Designing a minibinder for a DUF2262 domain protein

The target is a DUF2262 domain-containing protein from Eubacteriales.

Target sequence: MYKVNIKNKDDYYTIINYLFKICDRFKVVNMYEDIKNIGKVKFTDELMAFCIGEEKVKKWPGMVKAPKSIIRTYLCNKKTLKLFKEYKKFFEYRVEDNTGYYDTFGCNGQIDISFYNNDACVLYTVGHEGLCISGDIELEIILNKNNIDFEKWF

Starting binder sequence: MTEKERILNELKRLHEEVSRILFDMMERVVRRIEEEGDSEELVRELLRIIRLHGRVQRRIIRAMEAVKAL

A model of the two together, with the target as the first chain:
Amino acid sequence: MYKVNIKNKDDYYTIINYLFKICDRFKVVNMYEDIKNIGKVKFTDELMAFCIGEEKVKKWPGMVKAPKSIIRTYLCNKKTLKLFKEYKKFFEYRVEDNTGYYDTFGCNGQIDISFYNNDACVLYTVGHEGLCISGDIELEIILNKNNIDFEKWF
Amino acid sequence: MTEKERILNELKRLHEEVSRILFDMMERVVRRIEEEGDSEELVRELLRIIRLHGRVQRRIIRAMEAVKAL
């Protein structure tokens, strides 16, 4: 497994284009979607029309124990690719009132995303930790070719 | 096992333990929201814990990176 260190929009677009080329679906968790003032996230609201399934879960890629949540499945296609390309990276580390946190797609690190080629998870994110994790060999080759930084992960 | 590997394993265990503790804290706030309803105070507390989780985990991850560079 390796951690991808996305530094700019070109890195992000390279990764997103690859994922949408080889993956058939992605899954999204909004851990606090039922909480009134923080559950409404632009990204997941825009995805709502493209949802093809949902399931109640307590674990998902990168999360072995978490609050009971809903994981939703979406197809990788031209319309959902366009939604991902509205952003320039998965995470931004922000400092507010001397407290640092990861902002994921304009929210407070409550969004986790995982991409699948059939049953194989190709890449996943851990929003509140700013982690972008993969074990995909072909992606690693692409990262090297494009000088995108990555490092060994547990 | 090398000393470097031992230290990285301890940092991994710390990362996991901190995550468990902070998720337990968030779960308690979520239960209060379910019982009492959404209030500005409870939502701010939940958001504070989410942000604290990210900050602590970043520090642990940066410590792992520093050890790997040795």

Nothing here is measured in a lab: every structure and every outcome is a computed prediction.

The first candidate changes binder Arg58 to Lys, on the second helix, and is predicted to bind about as tightly as the starting design. Either side chain rests against target Tyr93 and Tyr102, so one long, positive residue seems able to stand in for the other. The starting design remains the template, meaning the best design so far, on which each new candidate is built.

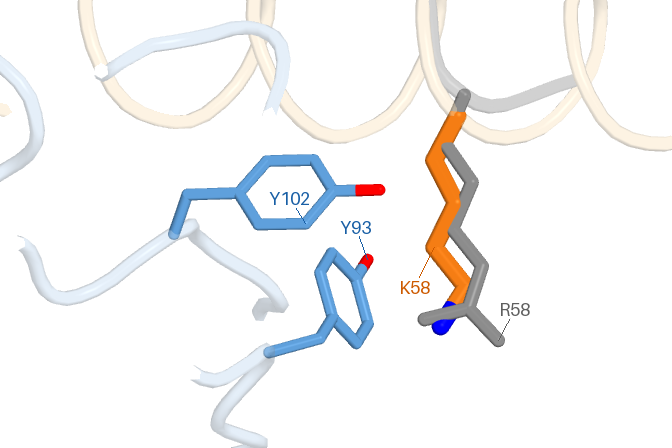
Binder Arg58 to Lys, with the old side chain in gray, the new one in orange, and target Tyr93 and Tyr102 in blue. Each close-up shows one of several predicted models, with close polar atoms joined by dashes; the discussion ignores those that don't recur across predictions.

Asp38 to Gly, in the loop between the binder's helices, has essentially no predicted effect. The aspartate touches target Lys36 and hydrogen bonds to its backbone, while glycine makes no lasting contact. Elsewhere, binder His15 settles against target Glu129. The aspartate's contacts may be worth little, or their loss may be offset. The template keeps Asp38.

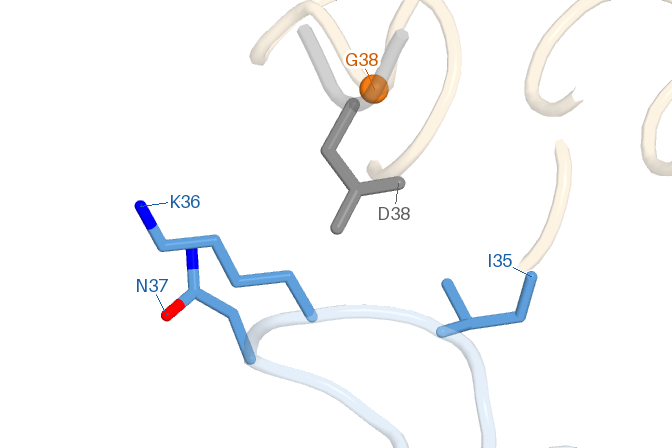
Binder Asp38 to Gly, beside target Ile35, Lys36 and Asn37.

With Phe23 to Thr and Arg51 to Gln, the binder's predicted hold loosens. In the template, Phe23 lies against target Met63, Pro67 and His128, while Arg51 meets target Tyr101 and hydrogen bonds to Asn108. The candidate cannot be placed reliably on the target, so its contacts are unknown. Losing the aromatic ring, the long positive side chain, or both could be responsible. Neither edit is kept.

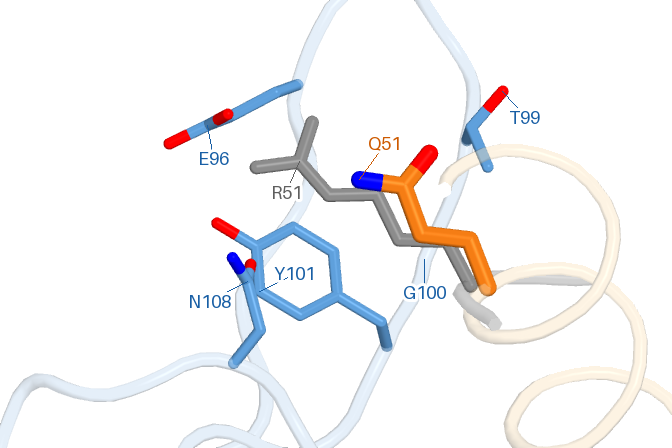
Binder Arg51 to Gln, with target Glu96, Tyr101 and Asn108.

The candidate carrying Met26 to Glu and Gln57 to Lys is predicted to bind far more tightly than the template. On the binder's first helix, Met26 only grazes target Tyr32, whereas glutamate leans on it and forms a hydrogen bond. On the second, Gln57 simply touches target Glu129. Lysine adds a salt bridge to that acid and also reaches target His128 with a hydrogen bond.

Other contacts appear too: binder Glu27 meets target Pro67, and binder Val43 and Ile50 meet target Ile38, although binder Phe23 leaves target His128. Both edits plausibly supply better polar partners, but they arrive together, so the credit cannot be divided. This candidate becomes the template.

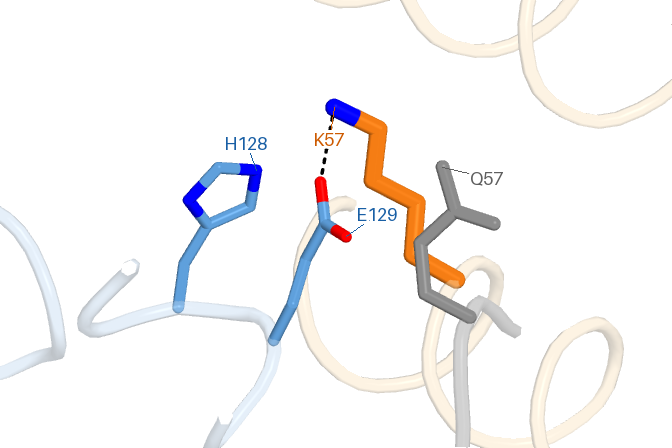
Binder Gln57 to Lys, next to target His128 and Glu129.

Met64 to Leu, toward the end of the binder's second helix, is computed to be neutral. Both side chains sit against target Phe154, and binder Ile50 loses its contact with target Asn108. The phenylalanine ring appears to accept either of these similarly sized hydrophobic neighbors. Met64 stays.

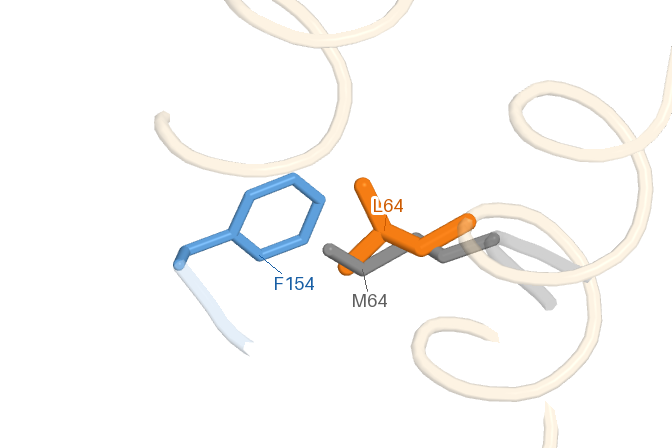
Binder Met64 to Leu, alongside target Phe154.

With Arg51 to Tyr, the modelled grip on the target weakens. In the current template, this second-helix arginine forms a salt bridge with target Glu96, lies along Tyr101 and hydrogen bonds to Asn108. Tyrosine preserves only the bond to Asn108. Nearby, binder Ile50 parts from target Ile38 and Asn108, while binder Leu47 picks up Ile38. A neutral ring cannot replace the charge pairing, which probably contributes to the decline. Arg51 is retained.

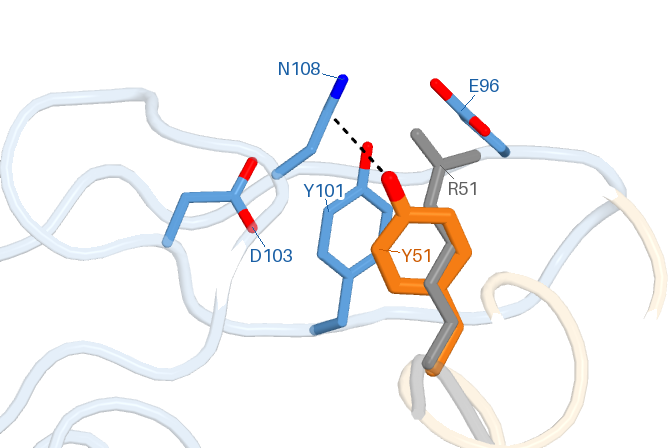
Binder Arg51 to Tyr, among target Glu96, Tyr101, Asp103 and Asn108.

The Arg55 to Gln variant is expected to bind about as well as the template. One helical turn beyond position 51, the binder's arginine hydrogen bonds to target Thr99 and touches Gly100. Glutamine keeps just the Gly100 contact, which suggests that the bond to Thr99 adds little. The edit is not carried forward.

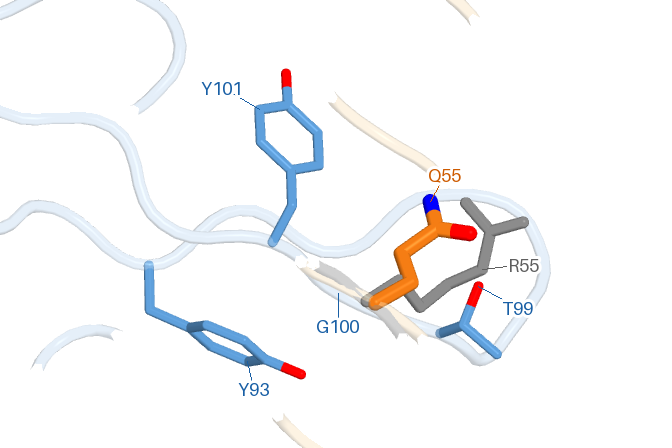
Binder Arg55 to Gln, near target Tyr93, Thr99, Gly100 and Tyr101.

Ile33 to Met, late in the binder's first helix, makes no real difference to the prediction. Either residue gives target Ile35 a hydrophobic partner. Surrounding contacts shuffle: binder Val43 and Leu47 gain target Asn37 and Ile38, respectively, while binder Leu46, Ile50 and Arg55 lose their links to target Ile35, Ile38 and Thr99. These shifts may cancel out, and the template keeps Ile33.

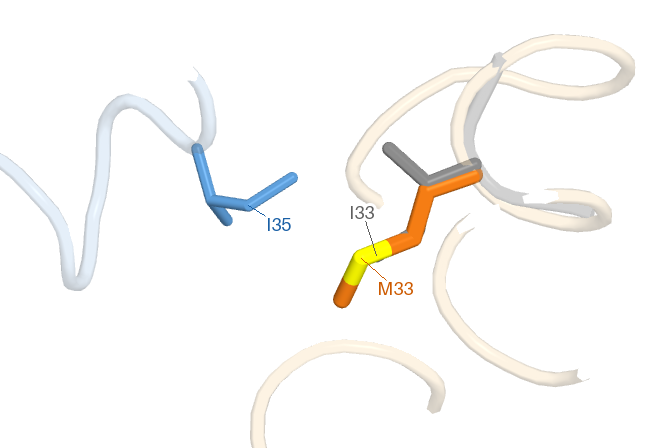
Binder Ile33 to Met, beside target Ile35.

With Leu46 to Phe and Lys57 to Tyr, the predicted hold loosens sharply, and no dependable arrangement of the complex emerges. In the template, binder Leu46 nestles among target Tyr32, Ile35 and Ile38, and binder Lys57 bonds with target His128 and Glu129. Phenylalanine might crowd the first site, and tyrosine removes the positive charge from the second, but their effects cannot be separated. Both edits are dropped.

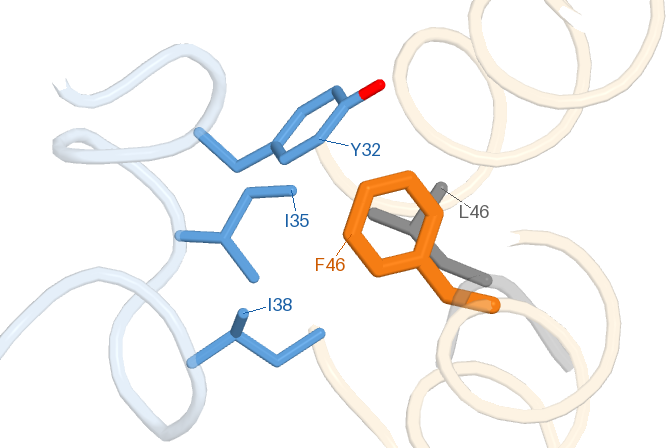
Binder Leu46 to Phe, with target Tyr32, Ile35 and Ile38.

Changing binder Glu26 to Lys gives a complex predicted to be far weaker than the template's. Glutamate can accept a hydrogen bond from the hydroxyl of target Tyr32, whereas charged lysine can only donate one. The candidate has no trustworthy placement to inspect, but this lone edit suggests that the chemistry at position 26 matters a great deal. Glu26 stays.

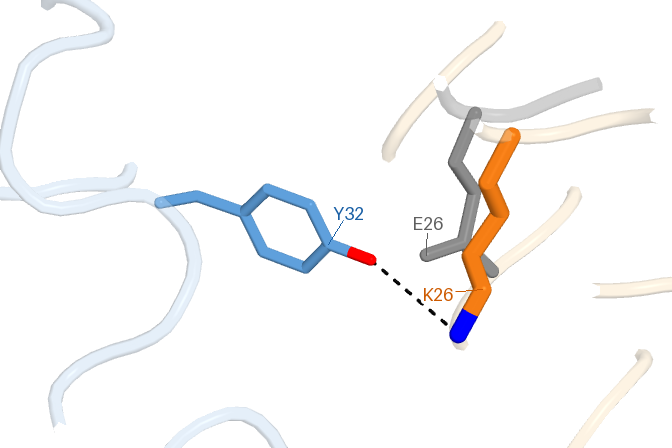
Binder Glu26 to Lys, next to target Tyr32.

Asp38 to Glu is favorable in the prediction. In this template, the loop aspartate hardly reaches target Lys36. Glutamate lies against target Ile35 and Lys36, and hydrogen bonds to the Lys36 backbone and to Asn37. Binder Leu46 and Ile50 give up contacts with target Ile35 and Asn108, respectively.

The charge is the same, so the likely benefit is the reach of one extra carbon. That would also fit the glycine result, since a side chain too short to engage well costs little to remove. Glu38 joins the template.

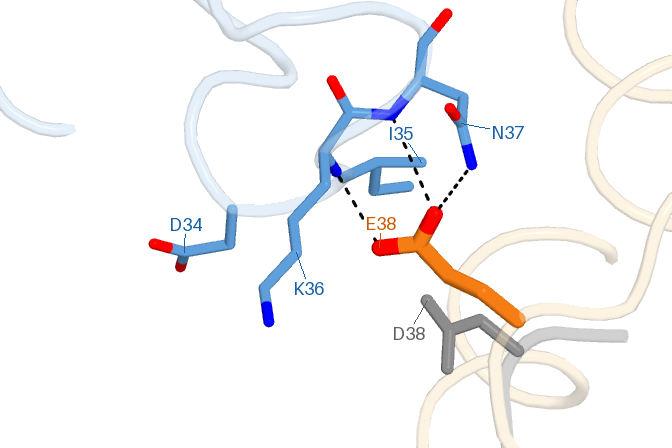
Binder Asp38 to Glu, alongside target Asp34, Ile35, Lys36 and Asn37.

With Glu27 to Phe and Ile50 to Lys, the binder's computed hold becomes much weaker. Position 27 touches target Pro67 either way. Binder Ile50 sits against target Tyr32 and Ile38, while lysine leaves Ile38, reaches Gly109 and Gln110, forms a salt bridge with Asp103 and bonds to the Asn108 backbone. Meanwhile, binder Phe23, Glu26 and Ile33 lose packing against target Ala66, Tyr32 and Ile35.

The new polar contacts may not repay the cost of putting a charge in a hydrophobic spot, though the phenylalanine could also be at fault. Neither edit is adopted.

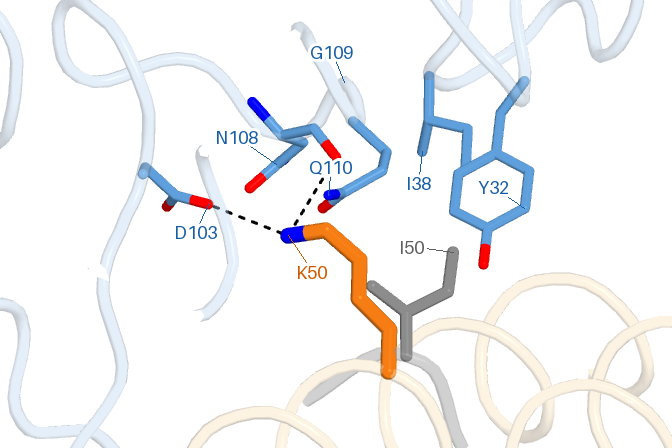
Binder Ile50 to Lys, among target Tyr32, Ile38, Asp103, Asn108, Gly109 and Gln110.

The variant combining Glu27 to Pro and Glu38 to Asp is predicted to bind far less tightly, and its position on the target is uncertain. Proline, replacing a residue that touches target Pro67, lacks the backbone hydrogen a helix relies on and may distort the binder's first helix. Aspartate undoes the longer reach toward target Ile35, Lys36 and Asn37. Both could contribute, and the template is unchanged.

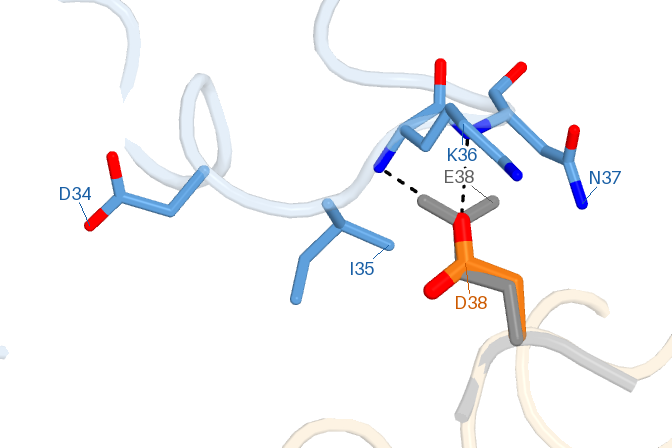
Binder Glu38 to Asp, near target Asp34, Ile35, Lys36 and Asn37.

Lys68 to Ala, near the binder's C-terminus, comes out neutral in the prediction. Alanine still touches target Phe154 but cannot make the lysine's hydrogen bond to the backbone of target Lys152. Farther away, binder Ile50 regains target Asn108, binder Arg51 loses a hydrogen bond to target Tyr101, and binder Arg55 slips off target Thr99. The lysine's bond looks dispensable, but with no gain, Lys68 stays.

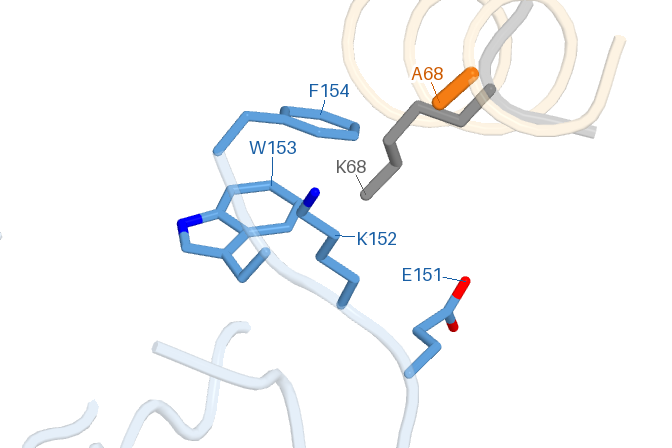
Binder Lys68 to Ala, with target Glu151, Lys152, Trp153 and Phe154.

With Val43 to Arg and Gly54 to Phe, both on the second helix, the modelled hold slackens greatly. Arginine keeps the valine's contact with target Ile38. Where glycine only brushes target His128, phenylalanine presses against Tyr101, Gly109 and His128. Binder Leu46 gains target Ile35, but binder Leu47, Ile50 and His53 lose packing against target Asn108, Ile38 and His128. The ring may wedge the helix away, although the new charge at position 43 could matter too. Both edits are discarded.

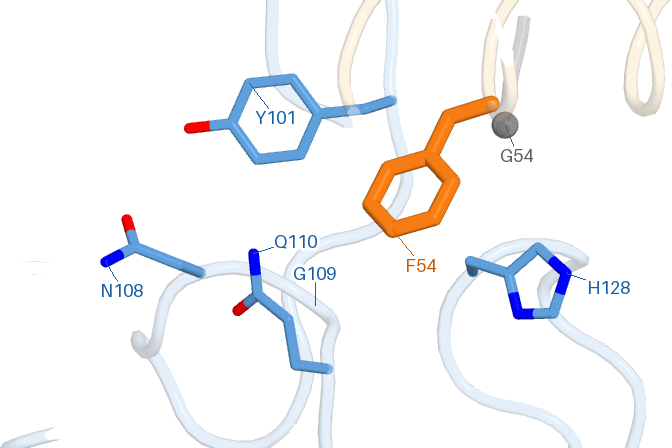
Binder Gly54 to Phe, with target Tyr101, Gly109 and His128.

The Glu38 to Arg candidate is expected to bind less tightly than the template. Arginine still touches target Lys36, but the loop position loses its hydrogen bonds and its contact with target Ile35. Binder Ile50 regains target Asn108, evidently without making up the difference. Length alone thus seems insufficient here: the side chain probably also needs to accept hydrogen bonds, and a positive charge may sit poorly beside the target's lysine. Glu38 remains.

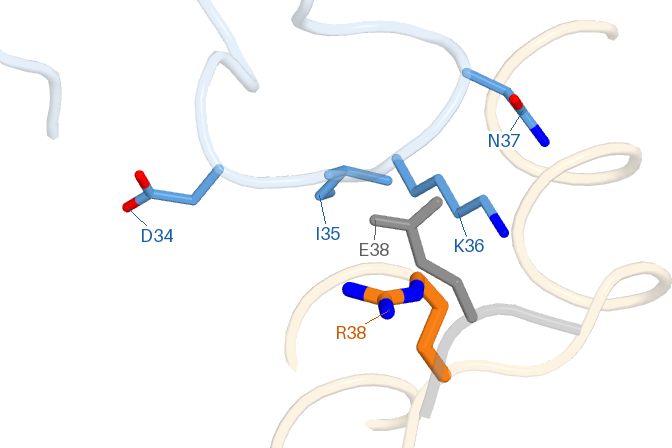
Binder Glu38 to Arg, beside target Asp34, Ile35, Lys36 and Asn37.

His15 to Glu, on the binder's first helix, is predicted to be unfavorable. Histidine rests against target Glu129 and hydrogen bonds to it. Glutamate loses that bond and brings one negative charge close to another, so repulsion is a likely part of the cost. The template keeps His15.

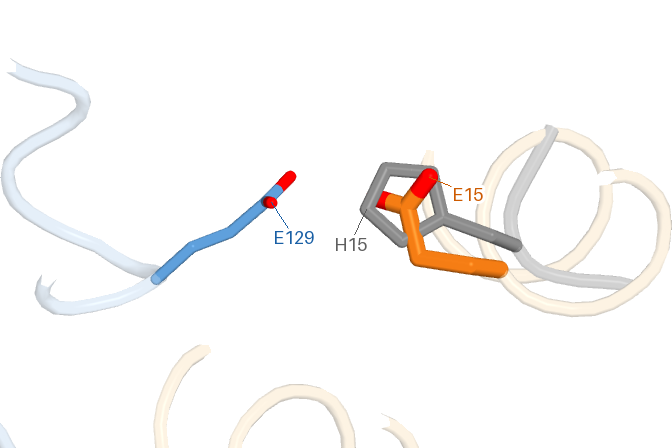
Binder His15 to Glu, next to target Glu129.

With Glu27 to Met, the binder's predicted hold tightens. Methionine maintains the contact with target Pro67 and extends to target Tyr32, and a flexible, nonpolar chain plausibly suits those rings better than an acid does. The second helix adjusts as well. Binder Arg58 leaves target Tyr93, touches Glu129 and hydrogen bonds to the backbones of Gly100 and His128. Binder Ile50 loses target Ile38, and binder Lys57 loses its salt bridge to target Glu129, so that bridge appears not to be essential. This candidate becomes the template.

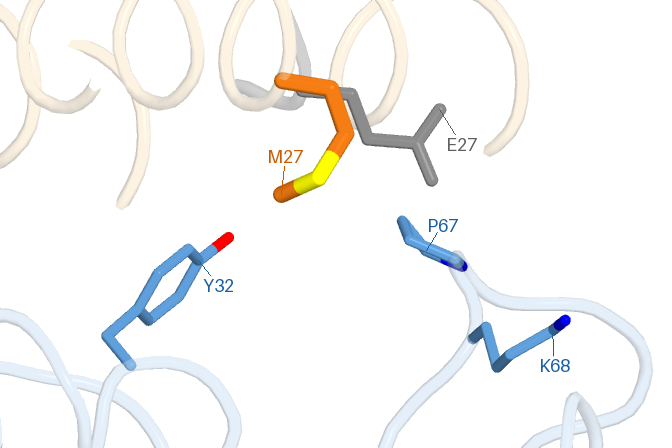
Binder Glu27 to Met, with the target's Tyr32, Pro67 and Lys68.

Changing Leu46 to Lys yields a candidate computed to bind far more weakly. On the binder's second helix, leucine fits against target Tyr32 and Ile38. With lysine there, the binder finds no convincing position on the target. The probable reason is that a charged group must shed water to enter this largely nonpolar patch. Leu46 is kept.

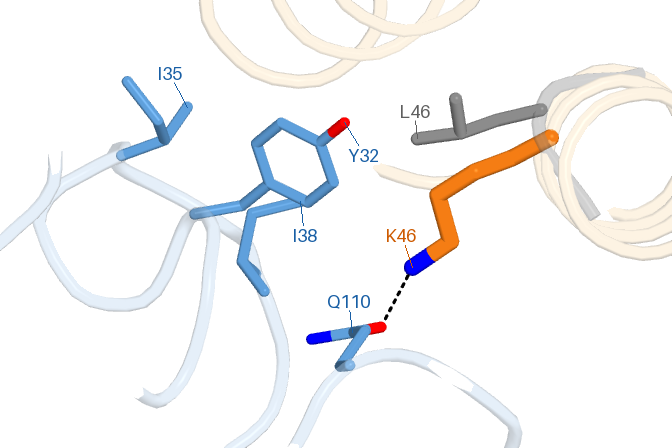
Binder Leu46 to Lys, among target Tyr32, Ile35, Ile38 and Gln110.

The best design overall carries Met26 to Glu, Glu27 to Met, Asp38 to Glu and Gln57 to Lys. It is predicted to bind far better than the starting design, and its interface is modelled with confidence.

Final binder sequence: MTEKERILNELKRLHEEVSRILFDMEMRVVRRIEEEGESEELVRELLRIIRLHGRVKRRIIRAMEAVKAL

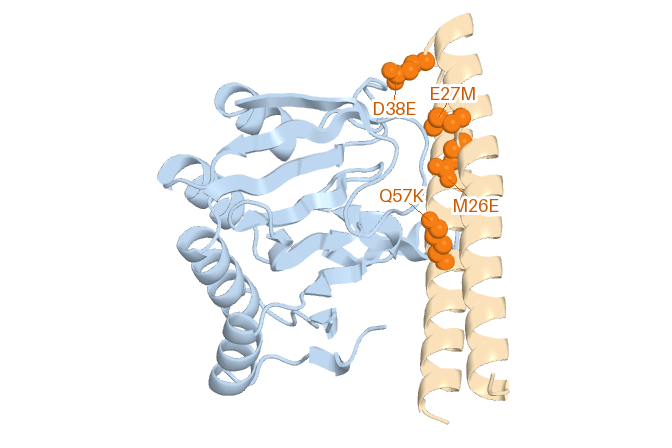
The whole final complex, with the target in pale blue, the binder in pale orange and the side chains that differ from the start as orange spheres.

The predictions favor a binder that covers target Tyr32, Ile35 and Ile38 with nonpolar side chains. Binder Met27, Val30, Ile33, Val43, Leu46, Leu47 and Ile50 do that job, while binder Phe23 lies against target Met31, Met63, Ala66 and Pro67. Single edits support the nonpolar preference at positions 27 and 46, and position 33 accepts either isoleucine or methionine. The case for the others rests on paired edits or modelled contacts alone.

Around that patch, the predictions favor well-matched polar partners. Glutamate at binder position 26 bonds to target Tyr32, and glutamate at 38 has the reach for target Lys36 and Asn37. Binder Arg51 pairs with target Glu96, while binder His15 and Lys57 offer hydrogen bond donors to target Glu129 and His128, though Lys57 is never tested alone. There is more freedom at binder positions 55, 58, 64 and 68, where glutamine, lysine, leucine and alanine, respectively, leave predicted binding about the same.

The choices to avoid in the binder are lysine at 26 or 46, arginine at 38, tyrosine at 51 and an acid at 15, facing target Glu129. Proline at 27, a charge at 50 and a bulky ring at 54 also deserve caution, although each is seen only alongside another edit. Extra contacts at one position are no guarantee of tighter predicted binding, especially when the surrounding residues lose theirs.